User: A tyrosine sits among the mostly small and polar residues of a beta-sheet face on my target, a CsgH-like domain-containing protein from the Rhizobium/Agrobacterium group.

The target sequence is: MIAALPPVHCIIEHHKETGGTMTLVPTIESDGRGEGSYQFEIFSNSSGNTSSNVQGGDFQKDDPGRLALSRSTVSVSPNGWSARLTVYGPNGEKLCVVSVP

My starting nanobody is: EVQLVESGGGLVQPGGSLTLSCAASGFTSSLVQTAWYRQAPGKKRELVAGISSKGNTFYDDSVKGRFTISRDNAKNSVYLQMNSLRAEDTAVYYCARFLDPSLPGVQDVWGQGTLVTVSS

Here is the predicted structure of the unmutated complex.
């Protein structure tokens, strides 16, 4: 038996901190319960060097609304960063993807 | 401390196959999400495939149907079967274990990488 999952929206909340750091919060929003996996990729360029940070994990969403998947603070230049969140359901189906900026 | 060692890389012709292995050494007490990433020269590191702590698999669209990730808990190893290889699959392949970020003092673990070259 295959149950339909409710729509899942990927969100990358981000805000600049003092001193050239950025706080990133990969987040999902959905009205339903469920589980899944995520991959969160952060790319930054500082002084001509490109760096990457990759996070992954499993999640369990029990309540409607937003669920923060992780929280990262990274050193980035204002013009040299990007991030991508990809979220997968329990059967490996891609539920959503978002990139910022 | 856990260390990850990739193996199985090499030179292969287009259309060929390779099996990559990711063996954990040291002490490991729990199943965590494991993934394969790859990085070609001049490109960003990108996801290839992953297997969740519960054993569910997921794939980047570029490899779906050609690559298969699997896990052997008895050998503490994760494998990537790569079939129908193409030149664009040429990259250094890394395995990673992604630990629960809510646990204090625990960080993601990455291997050193194994080179896969797909060339005529």
């Amino acid at each position: 038996m295959i149950a339909a999952l409710p729509p899942v929206h990927c969100i990358i909340e981000h805000h600049k901190e003092t001193g050239g750091t950025m706080t990133l919060v990969p987040t999902i929003e959905s009205d339903g319960r469920g589980e899944g996996s995520y991959q969160f990729e952060i790319f930054s360029n500082s002084s001509g060097n490109t760096s990457s940070n990759v996070q992954g994990g499993d999640f369990q969403k029990d309540d409607p609304g937003r669920l923060a998947l992780s929280r990262s603070t990274v050193s980035v230049s204002p013009n040299g960063w990007s991030a991508r969140l990809t979220v997968y359901g329990p059967n490996g189906e891609k539920l959503c993807v978002v990139s910022v900026p | 401390e856990v260390q990850l060692v990739e193996s199985g890389g090499g030179l292969v012709q287009p259309g060929g196959s390779l099996t990559l292995s990711c063996a954990a050494s040291g002490f490991t007490s729990s199943l965590v999400q494991t993934a394969w990433y790859r990085q070609a020269p001049g490109k960003k590191r990108e996801l290839v495939a992953g297997i969740s702590s519960k054993g569910n698999t997921f794939y980047d669209d570029s490899v779906k149907g050609r690559f298969t990730i699997s896990r052997d808990n008895a050998k503490n190893s994760v494998y990537l079967q790569m079939n129908s290889l193409r030149a664009e699959d040429t990259a250094v392949y890394y395995c990673a274990r992604f630990l629960d970020p809510s646990l204090p003092g625990v960080q993601d673990v990455w291997g050193q990488g194994t080179l896969v070259t797909v060339s005529s």

How do they meet?

Expert: That tyrosine, target Tyr88, lies against binder Phe58 in CDR2. The same loop reaches target Glu35, Asp58 and Pro90, while CDR3 covers the strand around target Val54. Numbering is sequential along each chain, with no antibody scheme. Every structure and outcome here is computed rather than measured.

User: How does histidine in place of binder Ser52 alter recognition of the target?

Expert: This CDR2 serine only grazes target Ser37 and Asp58. Predicted recognition worsens greatly with the mutation. No reliable pose emerges, but a ring may be too bulky for the space serine occupies.

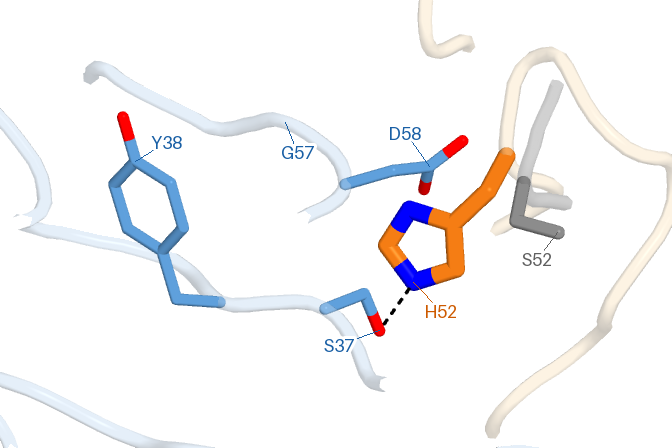
Histidine (orange) in place of binder Ser52 (gray), with target Ser37, Tyr38, Gly57 and Asp58 in blue. Dashes in these pictures mark polar contacts in a single prediction; a bond that most other predictions lack is treated as absent in the text.

User: Say we put proline in place of binder Phe98. Gain, loss, or no real change?

Expert: Phe98, in CDR3, rests on target Val54, Gln55 and Gly56. A loss is predicted. The variant's placement is uncertain, though proline removes the aromatic surface and restricts the backbone, either of which could matter.

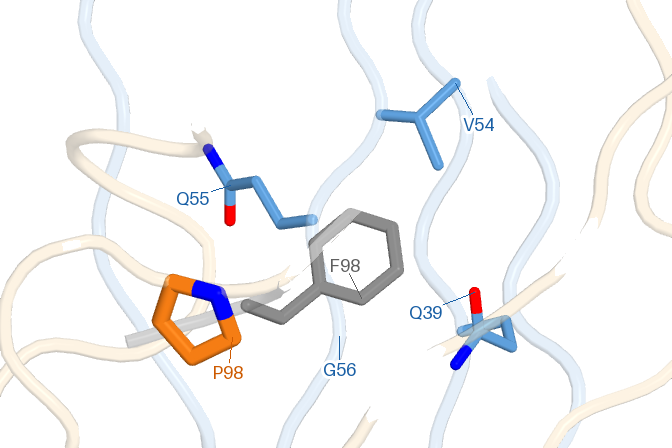
Proline in place of binder Phe98, overlaid on the earlier pose beside target Val54, Gln55 and Gly56.

User: Does tyrosine in place of binder Phe58 strengthen the hold on the target?

Expert: Phe58 lies against target Ser37, Gln39 and Tyr88. No, predicted binding gets weaker. The new contacts are unresolved, but only a hydroxyl is added, suggesting little room or no polar partner at the ring's tip.

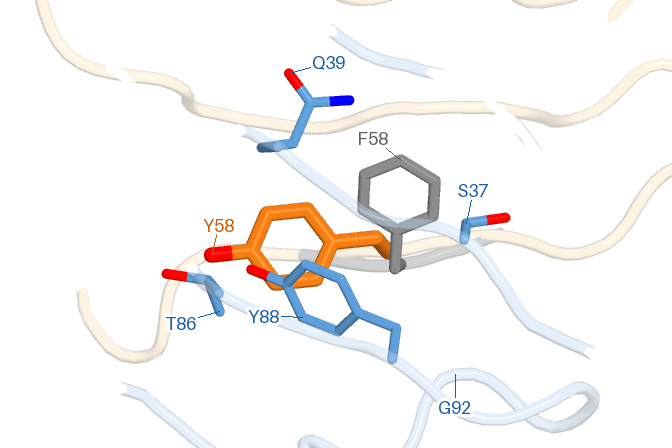
Tyrosine in place of binder Phe58, overlaid on the earlier pose beside target Ser37, Gln39 and Tyr88.

User: Tell me if the binder is compromised by threonine in place of Asn56, serine in place of Phe58 and valine in place of Phe98.

Expert: Asn56, in CDR2, touches target Pro90 and hydrogen-bonds to its backbone, while the phenylalanines cover target Tyr88 and Val54. Yes, predicted binding is severely compromised, with no dependable pose. Losing both rings is a plausible cause, although this step cannot separate the mutations.

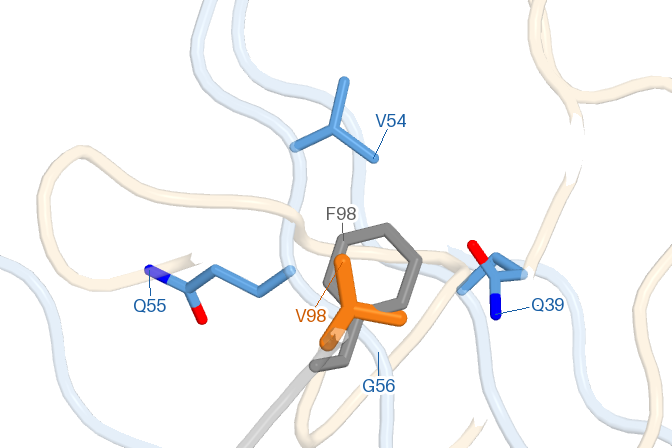
Valine in place of binder Phe98, overlaid on the earlier pose near target Gln39 and Val54.

User: Is a binder with tyrosine in place of Asn56, glutamine in place of Phe58 and tyrosine in place of Leu99 predicted to be stronger or weaker?

Expert: The first two positions meet target Pro90 and Tyr88, and Leu99 in CDR3 brushes target Gly56. It is predicted to be much weaker, and cannot be placed reliably. The missing phenylalanine may contribute, but so may either tyrosine.

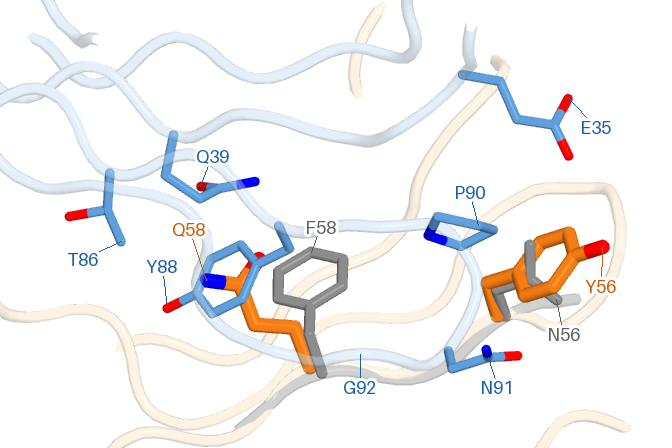
Glutamine in place of binder Phe58 and tyrosine in place of Asn56, overlaid on the earlier pose near target Tyr88 and Pro90.

User: What is the expected outcome of tyrosine in place of binder Lys54?

Expert: This CDR2 lysine forms a salt bridge with target Glu35. Expect greatly diminished binding. The pose is unresolved, but a neutral ring cannot replace that charge pairing, which probably accounts for some of the loss.

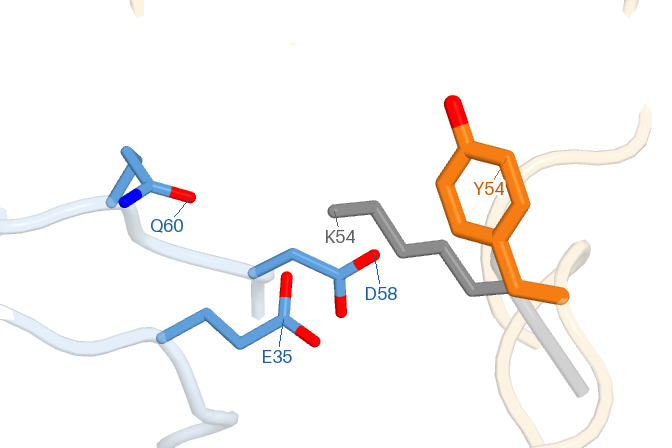
Tyrosine in place of binder Lys54, overlaid on the earlier pose beside target Glu35, Asp58 and Gln60.

User: How does recognition change with glutamine in place of binder Phe58, phenylalanine in place of Tyr59 and serine in place of Phe98?

Expert: The original phenylalanines cover target Tyr88 and Val54, and Tyr59 in CDR2 just reaches target Tyr88. Predicted recognition worsens sharply, leaving no trustworthy pose. Swapping rings for smaller polar groups probably costs packing, though no single mutation can be blamed.

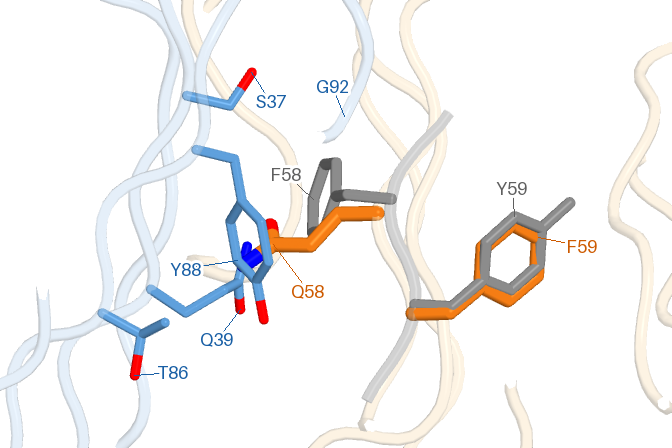
Glutamine in place of binder Phe58 and phenylalanine in place of Tyr59, overlaid on the earlier pose near target Gln39 and Tyr88.

User: Say we engineer just leucine in place of binder Phe58. Gain, loss, or neither?

Expert: This again replaces the ring against target Ser37, Gln39 and Tyr88. A large loss is predicted, without a settled pose. Hydrophobicity alone seems insufficient, and a flat ring may be what fits against the target's tyrosine.

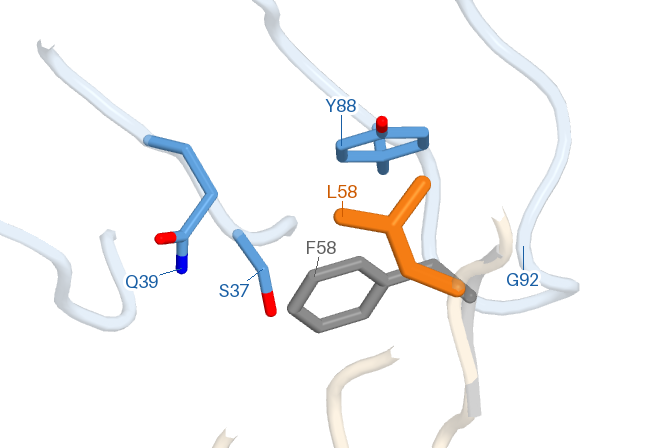
Leucine in place of binder Phe58, overlaid on the earlier pose beside target Ser37, Gln39 and Tyr88.

User: Does tyrosine in place of binder Ser53 strengthen the hold?

Expert: This CDR2 serine hydrogen-bonds to target Asp58 through both backbone and side chain. No, modelled binding gets weaker. The new contacts are uncertain, but a rigid ring may sit poorly so close to that aspartate.

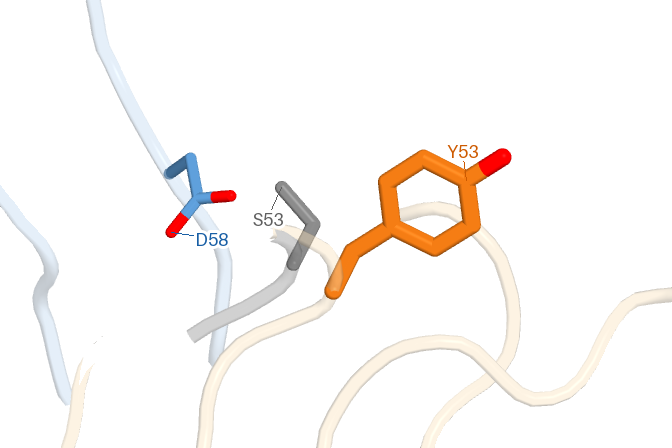
Tyrosine in place of binder Ser53, beside target Asp58.

User: Tell me if isoleucine in place of binder Lys54 compromises binding.

Expert: That is the lysine paired with target Glu35. Yes, predicted binding is compromised, and no clear pose results. Both neutral replacements fare worse than lysine, which suggests that the charge matters.

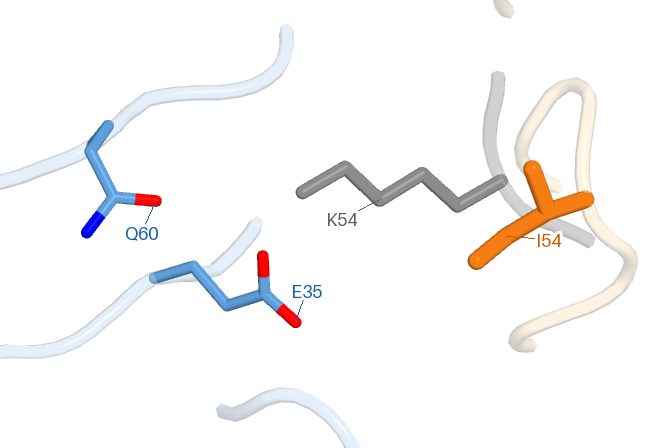
Isoleucine in place of binder Lys54, overlaid on the earlier pose beside target Glu35 and Gln60.

User: Is methionine in place of binder Pro101 predicted to strengthen or weaken binding?

Expert: This CDR3 proline lightly touches target Tyr38, Leu69 and Ser70. Predicted binding stays about the same. Methionine finds no lasting contact, so apparently little is lost or gained. The starting design remains the current lead.

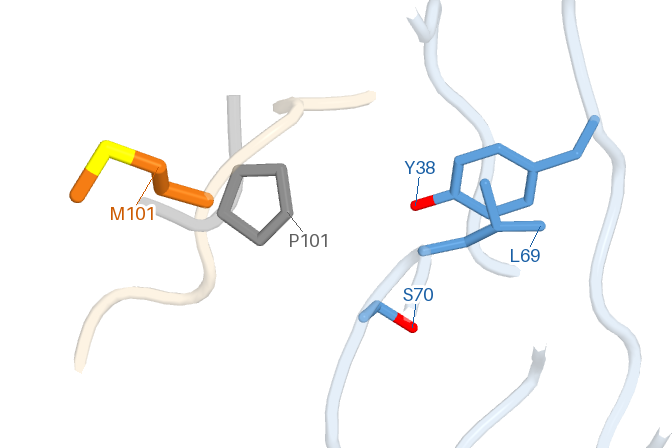
Methionine in place of binder Pro101, with target Tyr38, Leu69 and Ser70.

User: What should I expect from valine in place of binder Asn56?

Expert: The asparagine leans on target Pro90 and hydrogen-bonds to its backbone. Binding is expected to improve, making this variant the current lead. Valine gives up that bond but nestles against target Pro90 and Asn91, so nonpolar packing may suit this loop better. Nearby, binder Phe58 gains contact with target Gly92, and binder Lys54 now also presses against target Glu35.

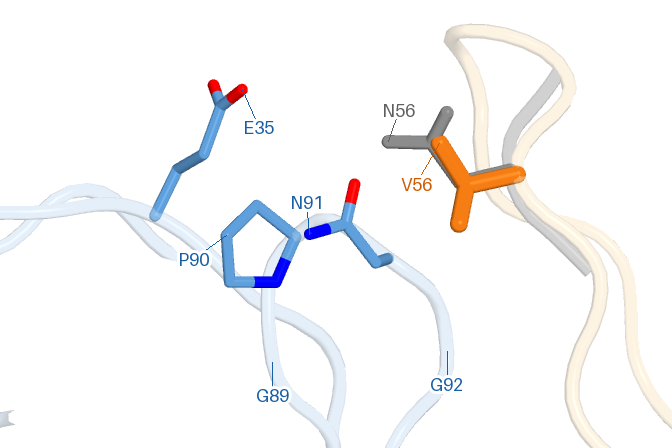
Valine in place of binder Asn56, with target Glu35, Pro90, Asn91 and Gly92.

User: How is recognition altered by arginine in place of binder Ser53, tryptophan in place of Val56 and glycine in place of Leu99?

Expert: In the current lead, Ser53 bonds to target Asp58, Val56 meets target Pro90 and Asn91, and Leu99 has no stable contact. Predicted recognition improves, and all three mutations carry forward.

Tryptophan spreads over target Glu35, Gly36 and Pro90, and glycine pairs its backbone with those of target Val54 and Gly56. Arginine only skims target Asp58, which now bonds to binder Ser52 and the backbone of binder Lys54. In CDR1, binder Gln33 trades its earlier hydrogen bonding for the backbone of target Tyr38. Broader packing and backbone pairing could both help, but this step isolates neither.

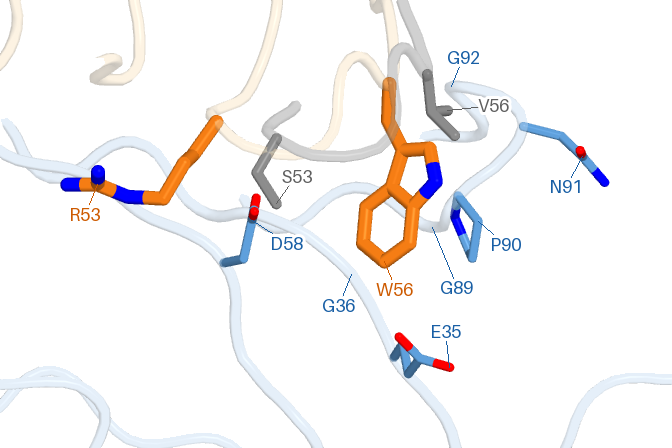
Tryptophan in place of binder Val56 and arginine in place of Ser53, with target Glu35, Gly36, Asp58 and Pro90.

User: Say we put tyrosine in place of binder Trp56. Gain, loss, or no real change?

Expert: Trp56 covers target Glu35, Gly36 and Pro90. No real change is predicted. Tyrosine covers the same residues and adds a hydrogen bond to target Glu35, suggesting that the shared packing is what counts. The current lead keeps tryptophan.

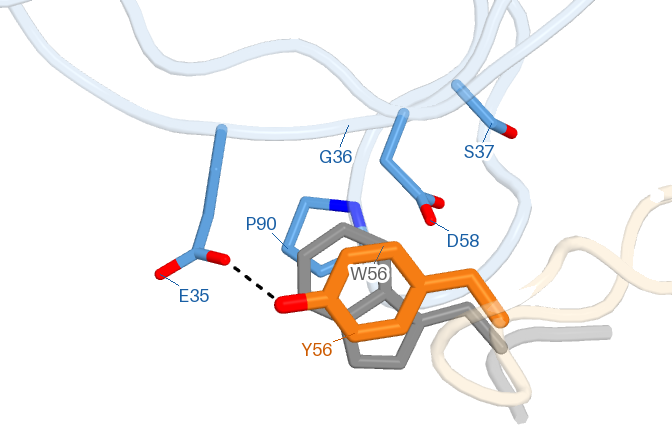
Tyrosine in place of binder Trp56, with target Glu35, Gly36 and Pro90.

User: Does lysine in place of binder Gly99 strengthen the hold?

Expert: Gly99 hydrogen-bonds, backbone to backbone, with target Val54 and Gly56. Yes, predicted binding strengthens, and this becomes the current lead. Lysine preserves the pairing and lies against target Gln55. Elsewhere, binder Gln33 regains its bond to target Gln39, and binder Trp110 bonds to the backbone of target Ser52. The added packing probably helps, as may a backbone less flexible than glycine's.

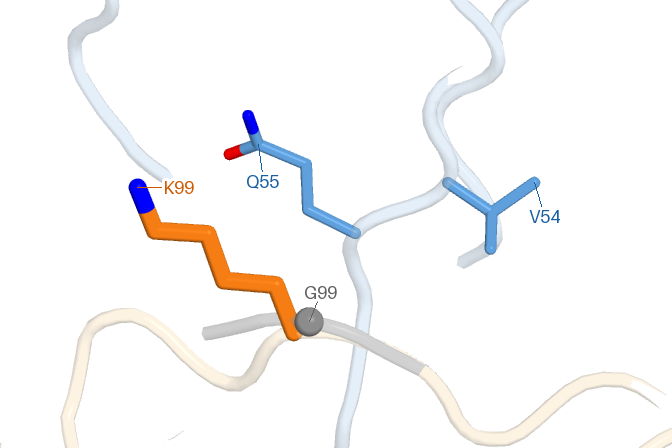
Lysine in place of binder Gly99, with target Val54 and Gln55.

User: Tell me if glutamine in place of binder Phe98 compromises binding.

Expert: The ring now rests on target Gln39, Val54 and Gln55. Yes, predicted binding is badly compromised. Glutamine bonds to the backbone of target Gly56, but the pose shifts, and binder Ser52 and Lys54 lose their bonds to target Asp58. The ring may therefore help seat the whole nanobody.

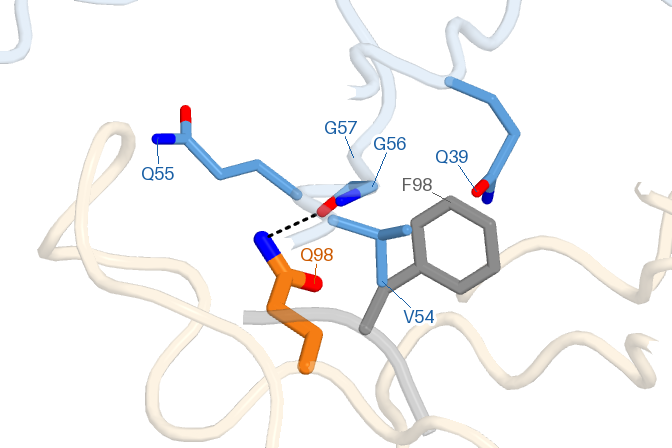
Glutamine in place of binder Phe98, with target Gln39, Val54, Gln55 and Gly56.

User: Is binding predicted to strengthen or weaken with valine in place of binder Phe58, asparagine in place of Pro101 and asparagine in place of Asp108?

Expert: Phe58 meets target Gln39 and Tyr88, and Pro101 now sits against target Gln55 and Ser70. Binder Asp108, in CDR3, hydrogen-bonds to target Asn53 and the backbone of target Val54. Binding is predicted to weaken greatly, with no credible pose. Losing Phe58 fits the earlier losses, though the other mutations may contribute.

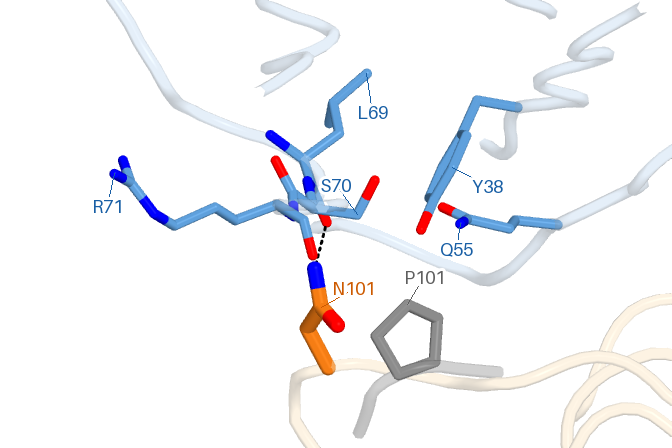
Asparagine in place of binder Pro101, with target Tyr38, Gln55 and Ser70.

User: What is the expected outcome of lysine in place of binder Trp56, phenylalanine in place of Tyr59 and tyrosine in place of Asp100?

Expert: Trp56 covers target Glu35, Gly36 and Pro90. Binder Tyr59 grazes target Tyr88, and Asp100 in CDR3 brushes target Gly56 and Gly57. Expect greatly diminished binding, so the current lead stands. Lost tryptophan packing is one possibility, but without a reliable pose the contacts cannot identify the cause.

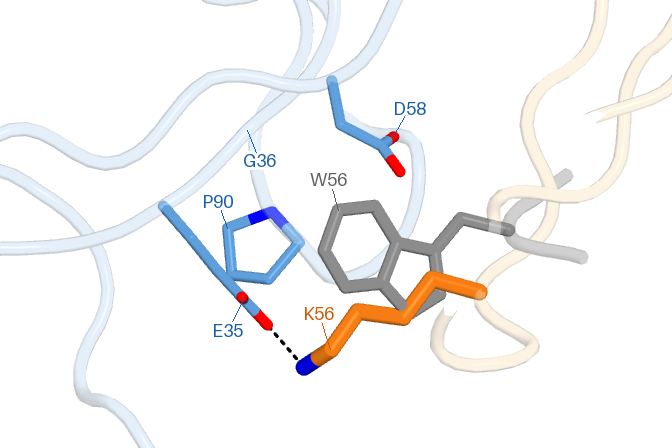
Lysine in place of binder Trp56, with target Glu35, Gly36, Asp58 and Pro90.

User: Which design ranks best overall?

Expert: The one with arginine in place of Ser53, tryptophan in place of Asn56 and lysine in place of Leu99. Its interface is confidently modelled, and its predicted binding is far better than the starting design's.

Its sequence is: EVQLVESGGGLVQPGGSLTLSCAASGFTSSLVQTAWYRQAPGKKRELVAGISRKGWTFYDDSVKGRFTISRDNAKNSVYLQMNSLRAEDTAVYYCARFKDPSLPGVQDVWGQGTLVTVSS

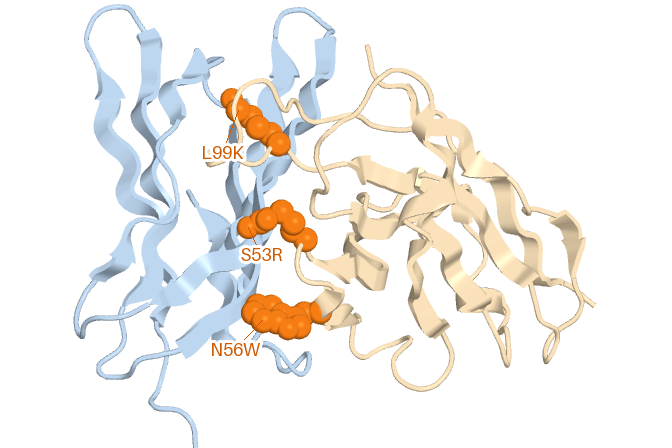
The final complex, with the target pale blue, the binder pale orange and side chains that differ from the start as orange spheres.

User: What does this target want from a binder?

Expert: The predictions favor phenylalanine at binder position 58, against target Gln39 and Tyr88, and at binder position 98, over target Val54 and Gln55. In CDR2 they favor a small residue at 52 beside target Asp58, lysine at 54 for target Glu35, and tryptophan or tyrosine at 56 across target Gly36 and Pro90. In CDR3 they favor backbone pairing with the target's strand at position 99, where lysine also reaches target Gln55. Binder Gln33, Tyr37, Asp108 and Trp110 add contacts, although none is varied alone.

The predictions argue against removing the charge of binder Lys54, putting histidine at 52 or tyrosine at 53, and replacing either phenylalanine, even with something as similar as tyrosine or leucine at 58.